# Shaping a nanobody against a DUF3247 family protein

A leucine sits on a loop of our target, a DUF3247 family protein from Xanthomonadaceae, and the starting nanobody gathers a phenylalanine, a proline and an isoleucine around it. From that design we follow rounds of changes, each made on the best design so far, called the template. Every structure here is computed, and the effect of each change is inferred from how a predicted interface ranks, with nothing measured.

Target: MSKYADAVHTDPETIAALQAWLPHLPEQAQVLVLLDDGTQVSGTVSVRPTLQTFRDHHEHEGINGVLRLDDLLDPAQQHYIWLDRIREVQPLAPAS

Starting nanobody: QVQLQESGGGLVQAGGSLRLSCTYSGQTDSINAMGWFRQAPGKERETVATINWRGDSTQYADAVKGRFTISRDNAKDTVYLEMNSLKPEDTAVYYCASPTIDSSKRADINWGQGTQVTVSS

The predicted pose of the binder on its target:
Amino acid sequence: MSKYADAVHTDPETIAALQAWLPHLPEQAQVLVLLDDGTQVSGTVSVRPTLQTFRDHHEHEGINGVLRLDDLLDPAQQHYIWLDRIREVQPLAPAS
Amino acid sequence: QVQLQESGGGLVQAGGSLRLSCTYSGQTDSINAMGWFRQAPGKERETVATINWRGDSTQYADAVKGRFTISRDNAKDTVYLEMNSLKPEDTAVYYCASPTIDSSKRADINWGQGTQVTVSS
């Protein structure tokens, strides 16, 4: 079954930028993620994301990845974030 | 930066109702959940209810299910807790919480100062 994304990437510079996020997103890390549209999402990384092959809506293949965050206040709420939308990742202090 | 102000607490007889309000000031583009928590004397703070940013998904502690309703009005920057069929066990300081996100500082959970709810028997 093909996985679909709104955007996929084949150029080496973009793929390297996506790869560069992964060390900042280890399992159980608490992070703030700033998206390219100014949206902010904070949460706990449930599974370390990976780069994978997707198809866009024109059936072109390329690379992207999905980050899943469990919400800080409601861990049953999940946020799914495309790696190519990330502008910034910041660590958070642990919730007390 | 978001600041939280709780209001609506007070003294009420068992079986009565109260509506708590939490007004948040300062714009945030966060899509995280917000919530109500409570702490009774000598006990740890506990979750009462949470609501997602759209207002269409809620969670409740078992002790309050069917009696309390969380809602939000993003046009007024306010989250509400409607408390019905109140019991003496609901007596506590009620706190509103949100994530506080500031790109210049490490972020943490932002707590209001609390509003006292006292339910007499």
């Amino acid at each position: 079954m093909s996985k679909y994304a709104d955007a996929v990437h084949t150029d080496p510079e973009t793929i390297a930028a996506l790869q560069a996020w992964l060390p900042h997103l280890p399992e159980q890390a608490q992070v703030l993620v700033l998206l390219d549209d100014g949206t902010q999402v904070s949460g706990t990384v449930s599974v370390r994301p990976t780069l994978q092959t997707f198809r866009d809506h024109h059936e072109h293949e390329g690379i992207n990845g999905v980050l899943r965050l469990d919400d800080l206040l409601d861990p049953a709420q999940q946020h799914y974030i495309w790696l190519d939308r990330i502008r910034e990742v910041q660590p958070l202090a642990p919730a007390s | 930066q978001v600041q939280l102000q709780e209001s609506g607490g007070g003294l009420v007889q068992a079986g009565g109702s109260l509506r708590l309000s939490c007004t948040y000031s300062g714009q945030t583009d966060s899509i995280n959940a917000m919530g109500w928590f409570r702490q009774a004397p000598g006990k740890e703070r506990e979750t009462v209810a949470t609501i997602n940013w759209r207002g269409d998904s809620t969670q409740y502690a078992d002790a309050v299910k069917g009696r309390f309703t969380i809602s939000r009005d993003n046009a007024k920057d306010t989250v509400y807790l409607e408390m019905n069929s109140l019991k003496p066990e609901d007596t506590a300081v009620y706190y509103c919480a949100s994530p506080t996100i500031d790109s210049s500082k490490r972020a943490d959970i932002n707590w209001g100062q609390g509003t006292q709810v006292t339910v007499s028997s």

Numbering runs sequentially along each chain, without an antibody scheme. The leucine is the target's L73, met by the binder's framework residue F37 and by P99 and I109 of CDR3, the third binding loop. CDR1 hydrogen-bonds to the target's Q40, S42 and D71, while CDR3 also reaches L92 and A93 in the target's tail.

## 1. What does S30H+N32L+T50I do?

Result: The design ranks far lower than the template.

In the starting binder, CDR1's S30 grazes target Q40, N32 hydrogen-bonds to target D71 and the S42 backbone, and CDR2's T50 rests on target D74. The variant cannot be placed reliably. Putting greasy leucine and isoleucine beside aspartates may be costly, though no single change can be blamed.

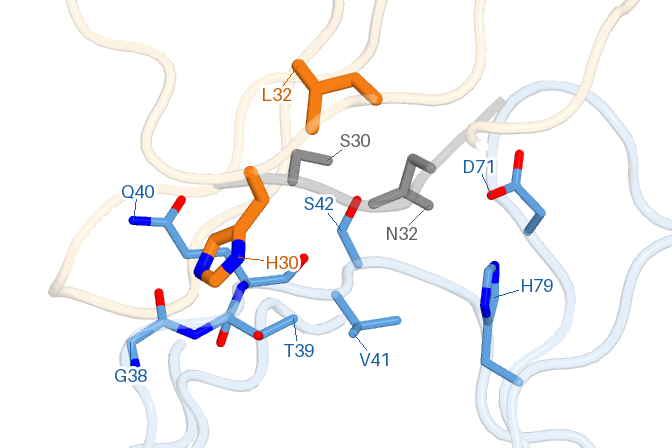
N32L and S30H laid onto the template's pose near target Q40, S42 and D71, with old side chains gray, new ones orange and target residues blue. Throughout, dashed lines are the polar contacts of just the one model drawn; some don't hold up in repeat predictions, and the text doesn't count them.

## 2. How does A33S+W53F+R106N fare?

Result: It ranks far lower.

The backbone of A33 in CDR1 bonds to target D71, while W53 in CDR2 and R106 in CDR3 have no consistent partner. The variant finds no dependable pose, and the old contacts do not explain why.

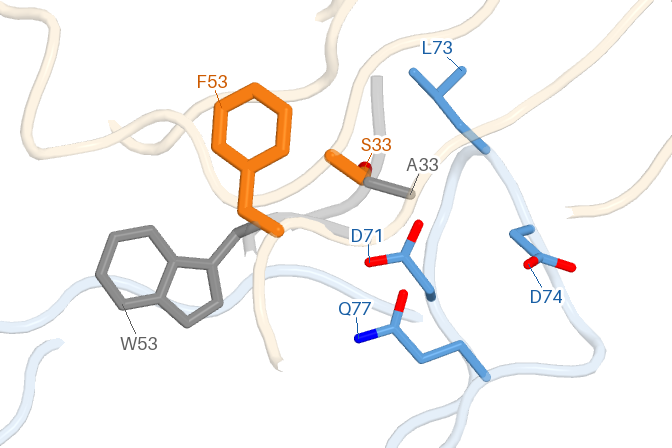
A33S and W53F laid onto the template's pose, with target D71, L73, D74 and Q77.

## 3. What happens with A107Y?

Result: The ranking drops steeply.

In CDR3, A107 lies against target L92 and shares a backbone hydrogen bond with target A93. With tyrosine, the binder's placement becomes uncertain. Backbone pairing brings two chains close together, so there is probably too little room for a large aromatic ring.

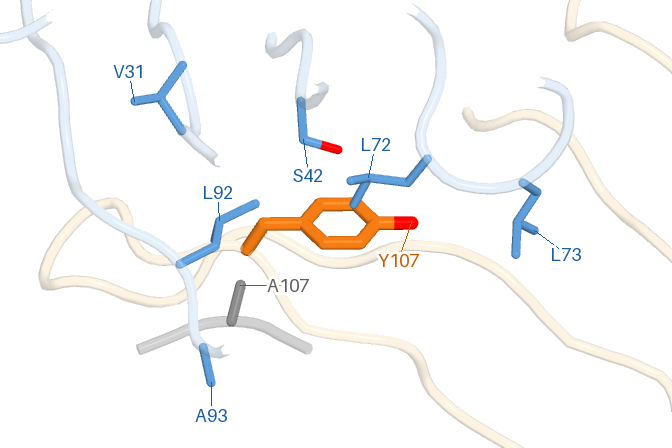
A107Y overlaid on the template's pose near target L72, L92 and A93.

## 4. What about N32Y alone?

Result: This ranks far below the template.

The small amide of the binder's N32 bonds to target D71 and the S42 backbone. Tyrosine is much longer and is unlikely to reproduce that geometry in this template. No convincing complex emerges.

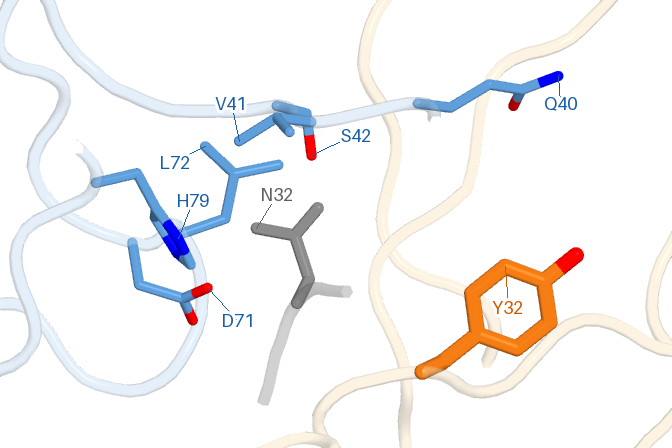
N32Y laid onto the template's pose beside target S42 and D71.

## 5. Where does A107D land?

Result: It lands far lower in the ranking.

Again the prediction cannot settle on a pose. The binder's alanine offers a methyl group to target L92, whereas aspartate would bring a charge that prefers water. Together with round 3, this suggests the position needs something compact and nonpolar.

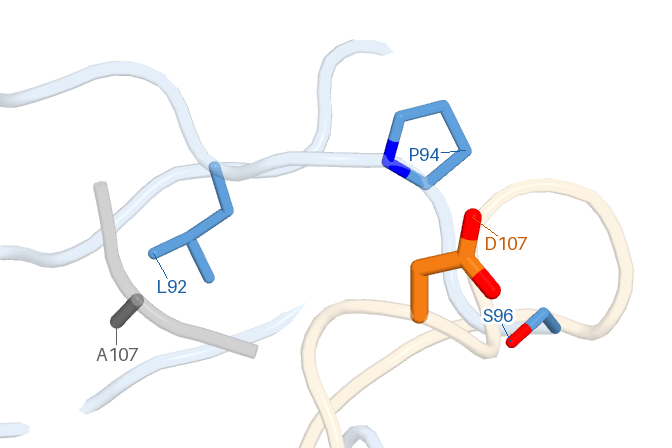
A107D overlaid on the template's pose, with target L92, P94 and S96.

## 6. What does K105R do?

Result: The design ranks far higher and becomes the template.

K105 in CDR3 only brushes target Q90. Arginine lies against Q90, hydrogen-bonds to it and pairs its own backbone with that of target A93. Next door, the binder's R106 gains a hydrogen bond to target S96. Arginine's broad, flat tip offers more bonding directions than lysine's, which plausibly helps seat CDR3 along the tail.

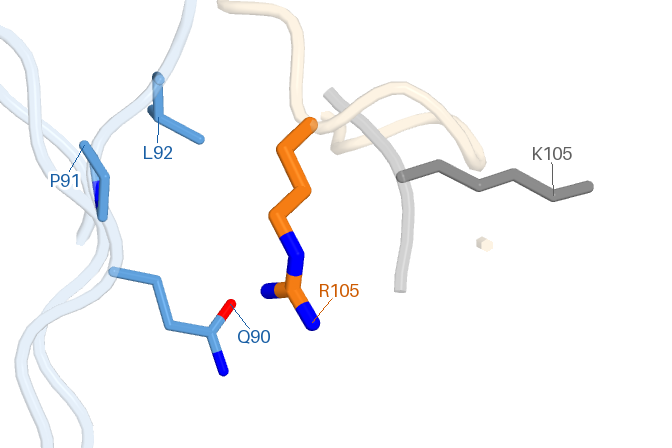
K105R near target Q90, P91 and L92, with the old binder laid onto the new pose.

## 7. How does N32Y+A33K+T50N compare?

Result: It ranks far below the new template.

The binder docks differently. Its residue 32 leaves target V41, S42 and D71 for L92 and the A93 backbone. K33 touches target L73 and forms a salt bridge to D71, where alanine had a backbone bond. N50 loses threonine's hydrogen bond to target D74 and keeps only glancing contacts. An attractive new salt bridge evidently need not make up for what a rearrangement costs.

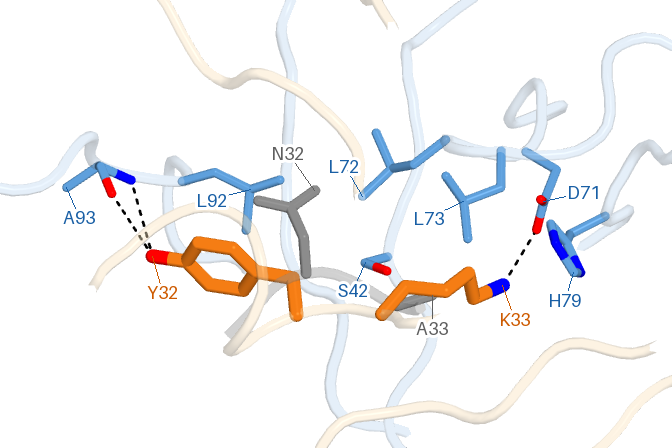
N32Y and A33K near target S42, D71 and L92, with the old binder laid onto the new pose.

## 8. What comes of N32Y+P99L+A107P?

Result: The combination ranks higher, and all three changes join K105R in the template.

Y32 now leans on the target's L32, giving up asparagine's bonds to S42 and D71. In CDR3, L99 keeps target L72 but lets go of L73. P107 keeps target L92 while losing Q30, L72 and the backbone bond to A93.

The grip also shifts elsewhere. The binder's D29 and I31 release the backbone of target Q40, which in this template is held by N52 and R54 of CDR2. Binder T47 and T50 gain hydrogen bonds to target D74 and Q77, respectively. Since N32Y alone ranked far lower in round 4, its effect seems to depend on the sequence of CDR3, but no one change can take the credit.

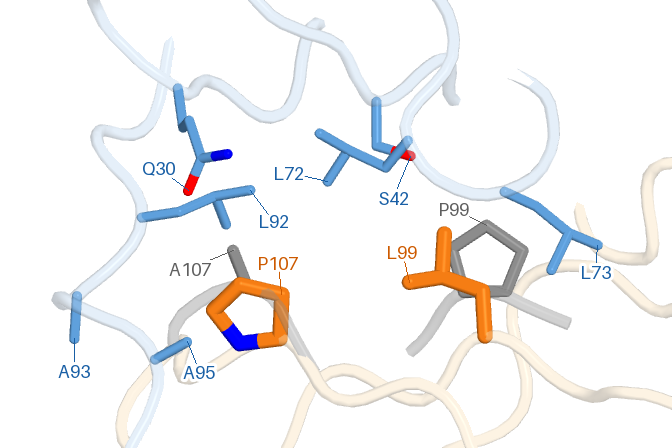
A107P and P99L with target L72, L73, L92 and A93.

## 9. What happens with S98T+R106T?

Result: The pair ranks lower.

Both changes are in CDR3. Residue 98 skims target L73 either way. R106, however, lies along target A93 and S96 and bonds to the P94 backbone, while the shorter threonine hardly reaches the tail. That lost reach is the likelier cause, although it is not tested alone.

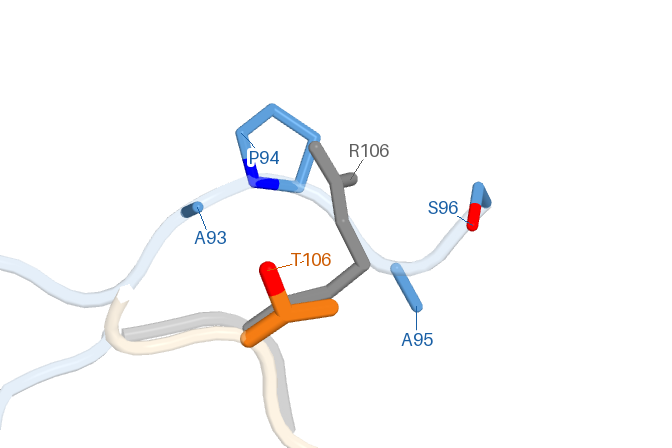
R106T beside target A93, P94, A95 and S96.

## 10. How does G35S+G55M+I101V fare?

Result: It falls far down the ranking.

S35 in CDR1 makes firmer contact with target L73, and M55 in CDR2 reaches target H79, where glycine only grazed T39. V101 in CDR3 largely loses target L92. The binder's Y32 gains contacts along target Q40 to S42, but T50 loses its bond to Q77, and N52 and R54 lose theirs to Q40. The added packing apparently cannot replace CDR2's hydrogen bonds.

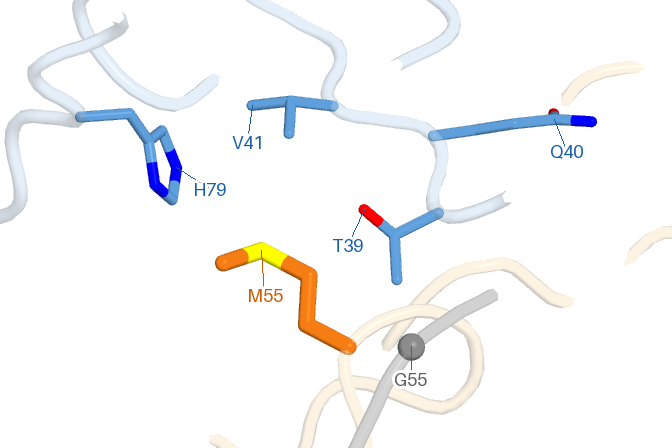
G55M with target T39, Q40, V41 and H79.

## 11. What does N52T do?

Result: This single change ranks far lower.

N52 in CDR2 bonds to the backbone of target Q40, which threonine merely brushes. The binder's R54 also loses its backbone pairing with Q40 and bonds to target G38 instead, while I101 picks up target L32. Asparagine's longer reach probably keeps CDR2 aligned with the target strand.

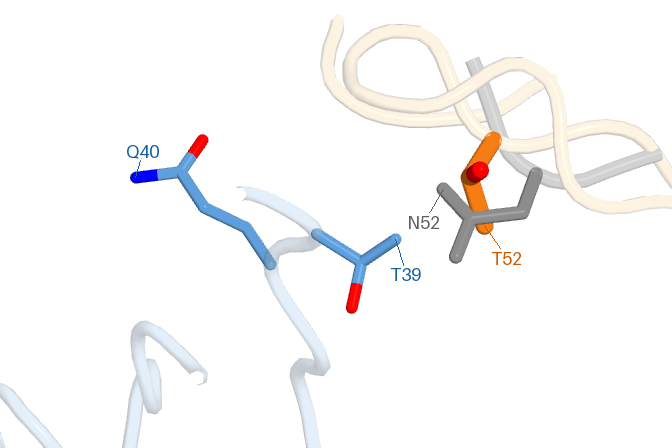
N52T next to target T39 and Q40.

## 12. Where does I109P land?

Result: It ranks far beneath the template.

I109 in CDR3 is part of the hydrophobic cluster around target L73. With proline, no reliable pose appears. Proline has less reach and restricts the backbone, so it may both thin the cluster and distort the loop.

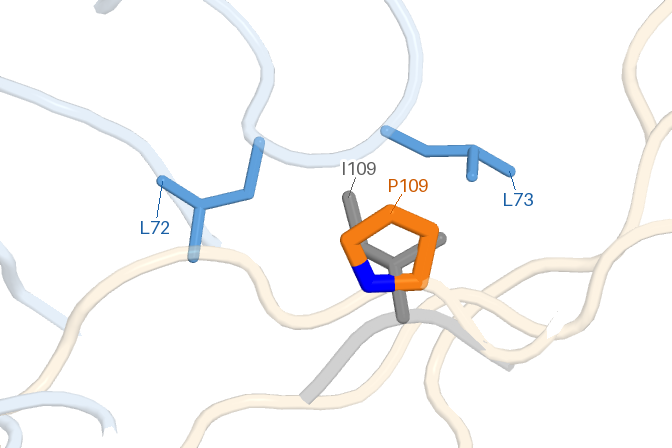
I109P laid onto the template's pose near target L72 and L73.

## 13. What about M34A?

Result: The ranking is about level, and the template keeps M34.

Both methionine and alanine at this CDR1 position make only marginal contact with target L73. The binder's R106 loses its contact with target A93, at little apparent cost. The methionine seems to contribute little to the interface itself.

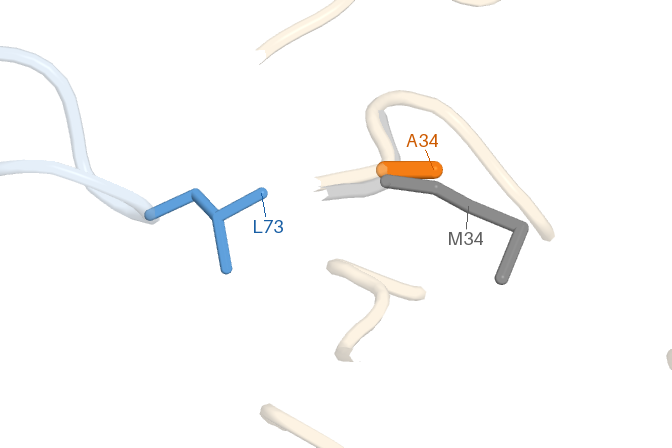
M34A beside target L73.

## 14. How does G35V+R106S compare?

Result: The variant ranks far lower.

It has no trustworthy pose, so only the old contacts can guide us. The binder's G35 sits at the edge of target L73, where valine might crowd the cluster, and serine at 106 is probably too short to follow the target's tail as arginine does. Either or both could be responsible.

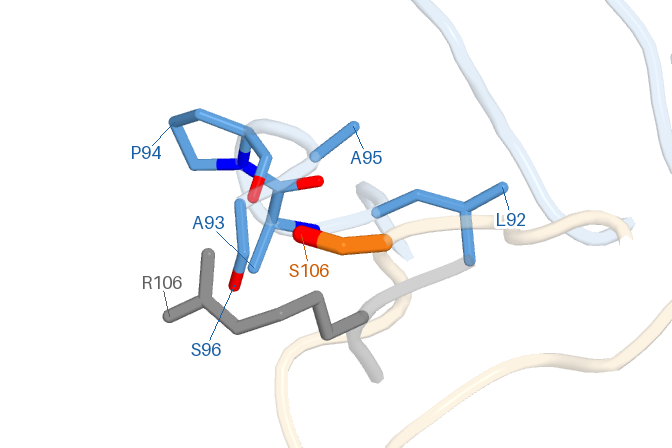
R106S overlaid on the template's pose, with target L92 through S96.

## 15. What comes of W53L+Q59N?

Result: It ranks higher, so both changes enter the template.

Both lie in CDR2. Residue 53 has no lasting target contact as tryptophan or leucine, and residue 59 rests on target Q77 with either amide. The visible gain is in CDR3, where I101 adds contact with target L32. That contact also appeared in round 11, so the contacts alone do not explain the improvement.

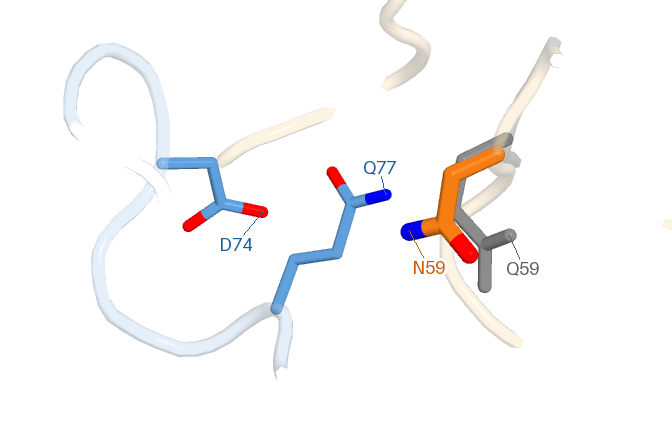
Q59N with target D74 and Q77.

## 16. What happens with S98T+L99I?

Result: The ranking falls sharply.

In the template's CDR3, S98 skims target L73 and L99 sits against target L72. The variant cannot be docked with confidence. Although the changes look conservative, threonine and isoleucine both branch right next to the backbone, which may alter the base of the loop.

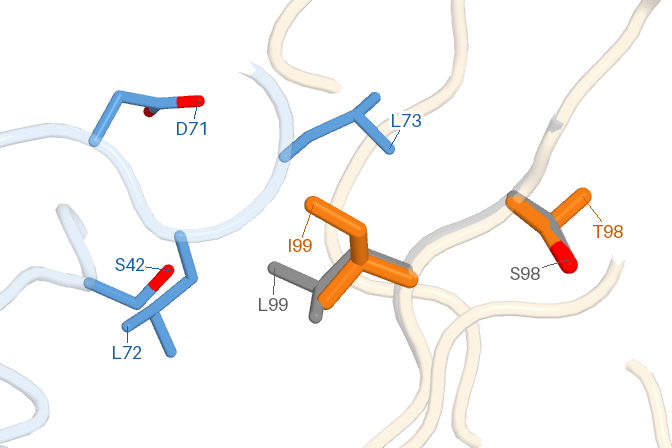
L99I and S98T laid onto the template's pose near target D71, L72 and L73.

## 17. How does Y32H+R54F+N59Q fare?

Result: It ranks lower than the template.

The binder's H32 still meets target L32, Q59 still meets target Q77, and L99 gains target L73. F54 stays against target Q40 but lacks the backbone hydrogen bond that R54 made. That loss echoes rounds 10 and 11 and is a plausible cause, though the changes are not separated.

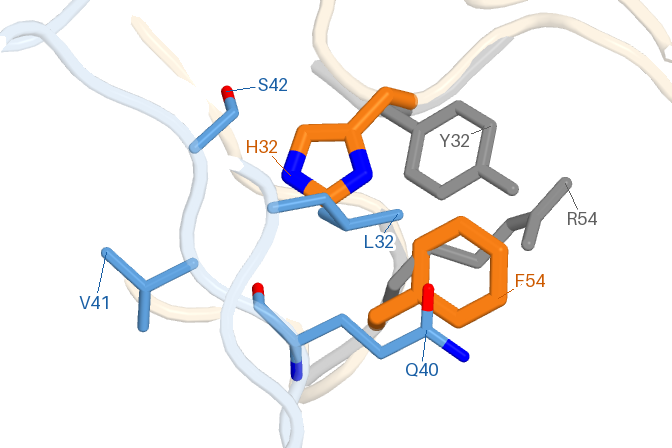
R54F and Y32H with target L32, Q40, V41 and S42.

## 18. What does Y32L+R106V+P107N do?

Result: The design ranks far lower.

In the template, Y32 covers target L32, R106 follows the target's tail from A93 to S96, and P107 rests on target L92. Replacing them leaves no credible pose. A short residue at 106 and a polar one at 107 both resemble earlier setbacks, but their shares here are unknown.

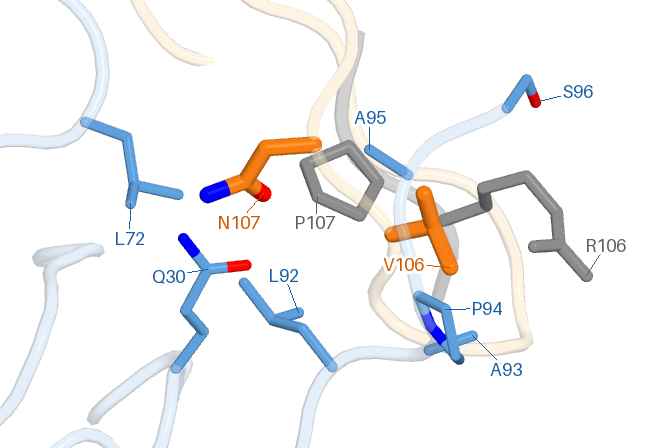
P107N and R106V overlaid on the template's pose near target L72 and L92 through S96.

## The final design

The best design is the one from round 15. It carries N32Y+W53L+Q59N+P99L+K105R+A107P, ranks far higher than the start and has a confidently predicted interface. Whether it really binds is unknown.

Final nanobody: QVQLQESGGGLVQAGGSLRLSCTYSGQTDSIYAMGWFRQAPGKERETVATINLRGDSTNYADAVKGRFTISRDNAKDTVYLEMNSLKPEDTAVYYCASLTIDSSRRPDINWGQGTQVTVSS

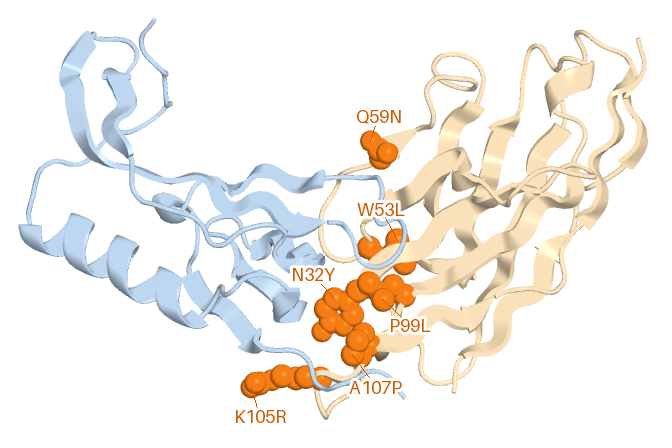
The whole final complex, with the target pale blue, the binder pale orange and side chains that differ from the start as orange spheres.

## What this target wants from a binder

The predictions favor hydrophobic cover for the target's leucines: binder F37 and I109 on L73, L99 on L72, Y32 and I101 on L32, and I101 and P107 on L92. Position 107 does best with a compact, nonpolar residue, and tyrosine at 32 is favored only in company with the CDR3 changes.

Along the target's tail, they favor long polar side chains, with arginine at binder positions 105 and 106. K105R is the only gain traced to a single change. Every design that replaces R106 ranks lower, although each also carries other changes.

Small polar residues suit the rest of the site: binder T47 at target D74, T50 and N59 at Q77, and N52 at the Q40 backbone, which also pairs with the backbone of binder R54.

The predictions disfavor bulky or polar residues at 107, proline at 109 and changes that break CDR2's bonds to target Q40. Less certainly, they disfavor enlarging G35 or adding branching near the backbone at 98 and 99. Throughout, a new contact counts for little unless the rest of the interface can accommodate it.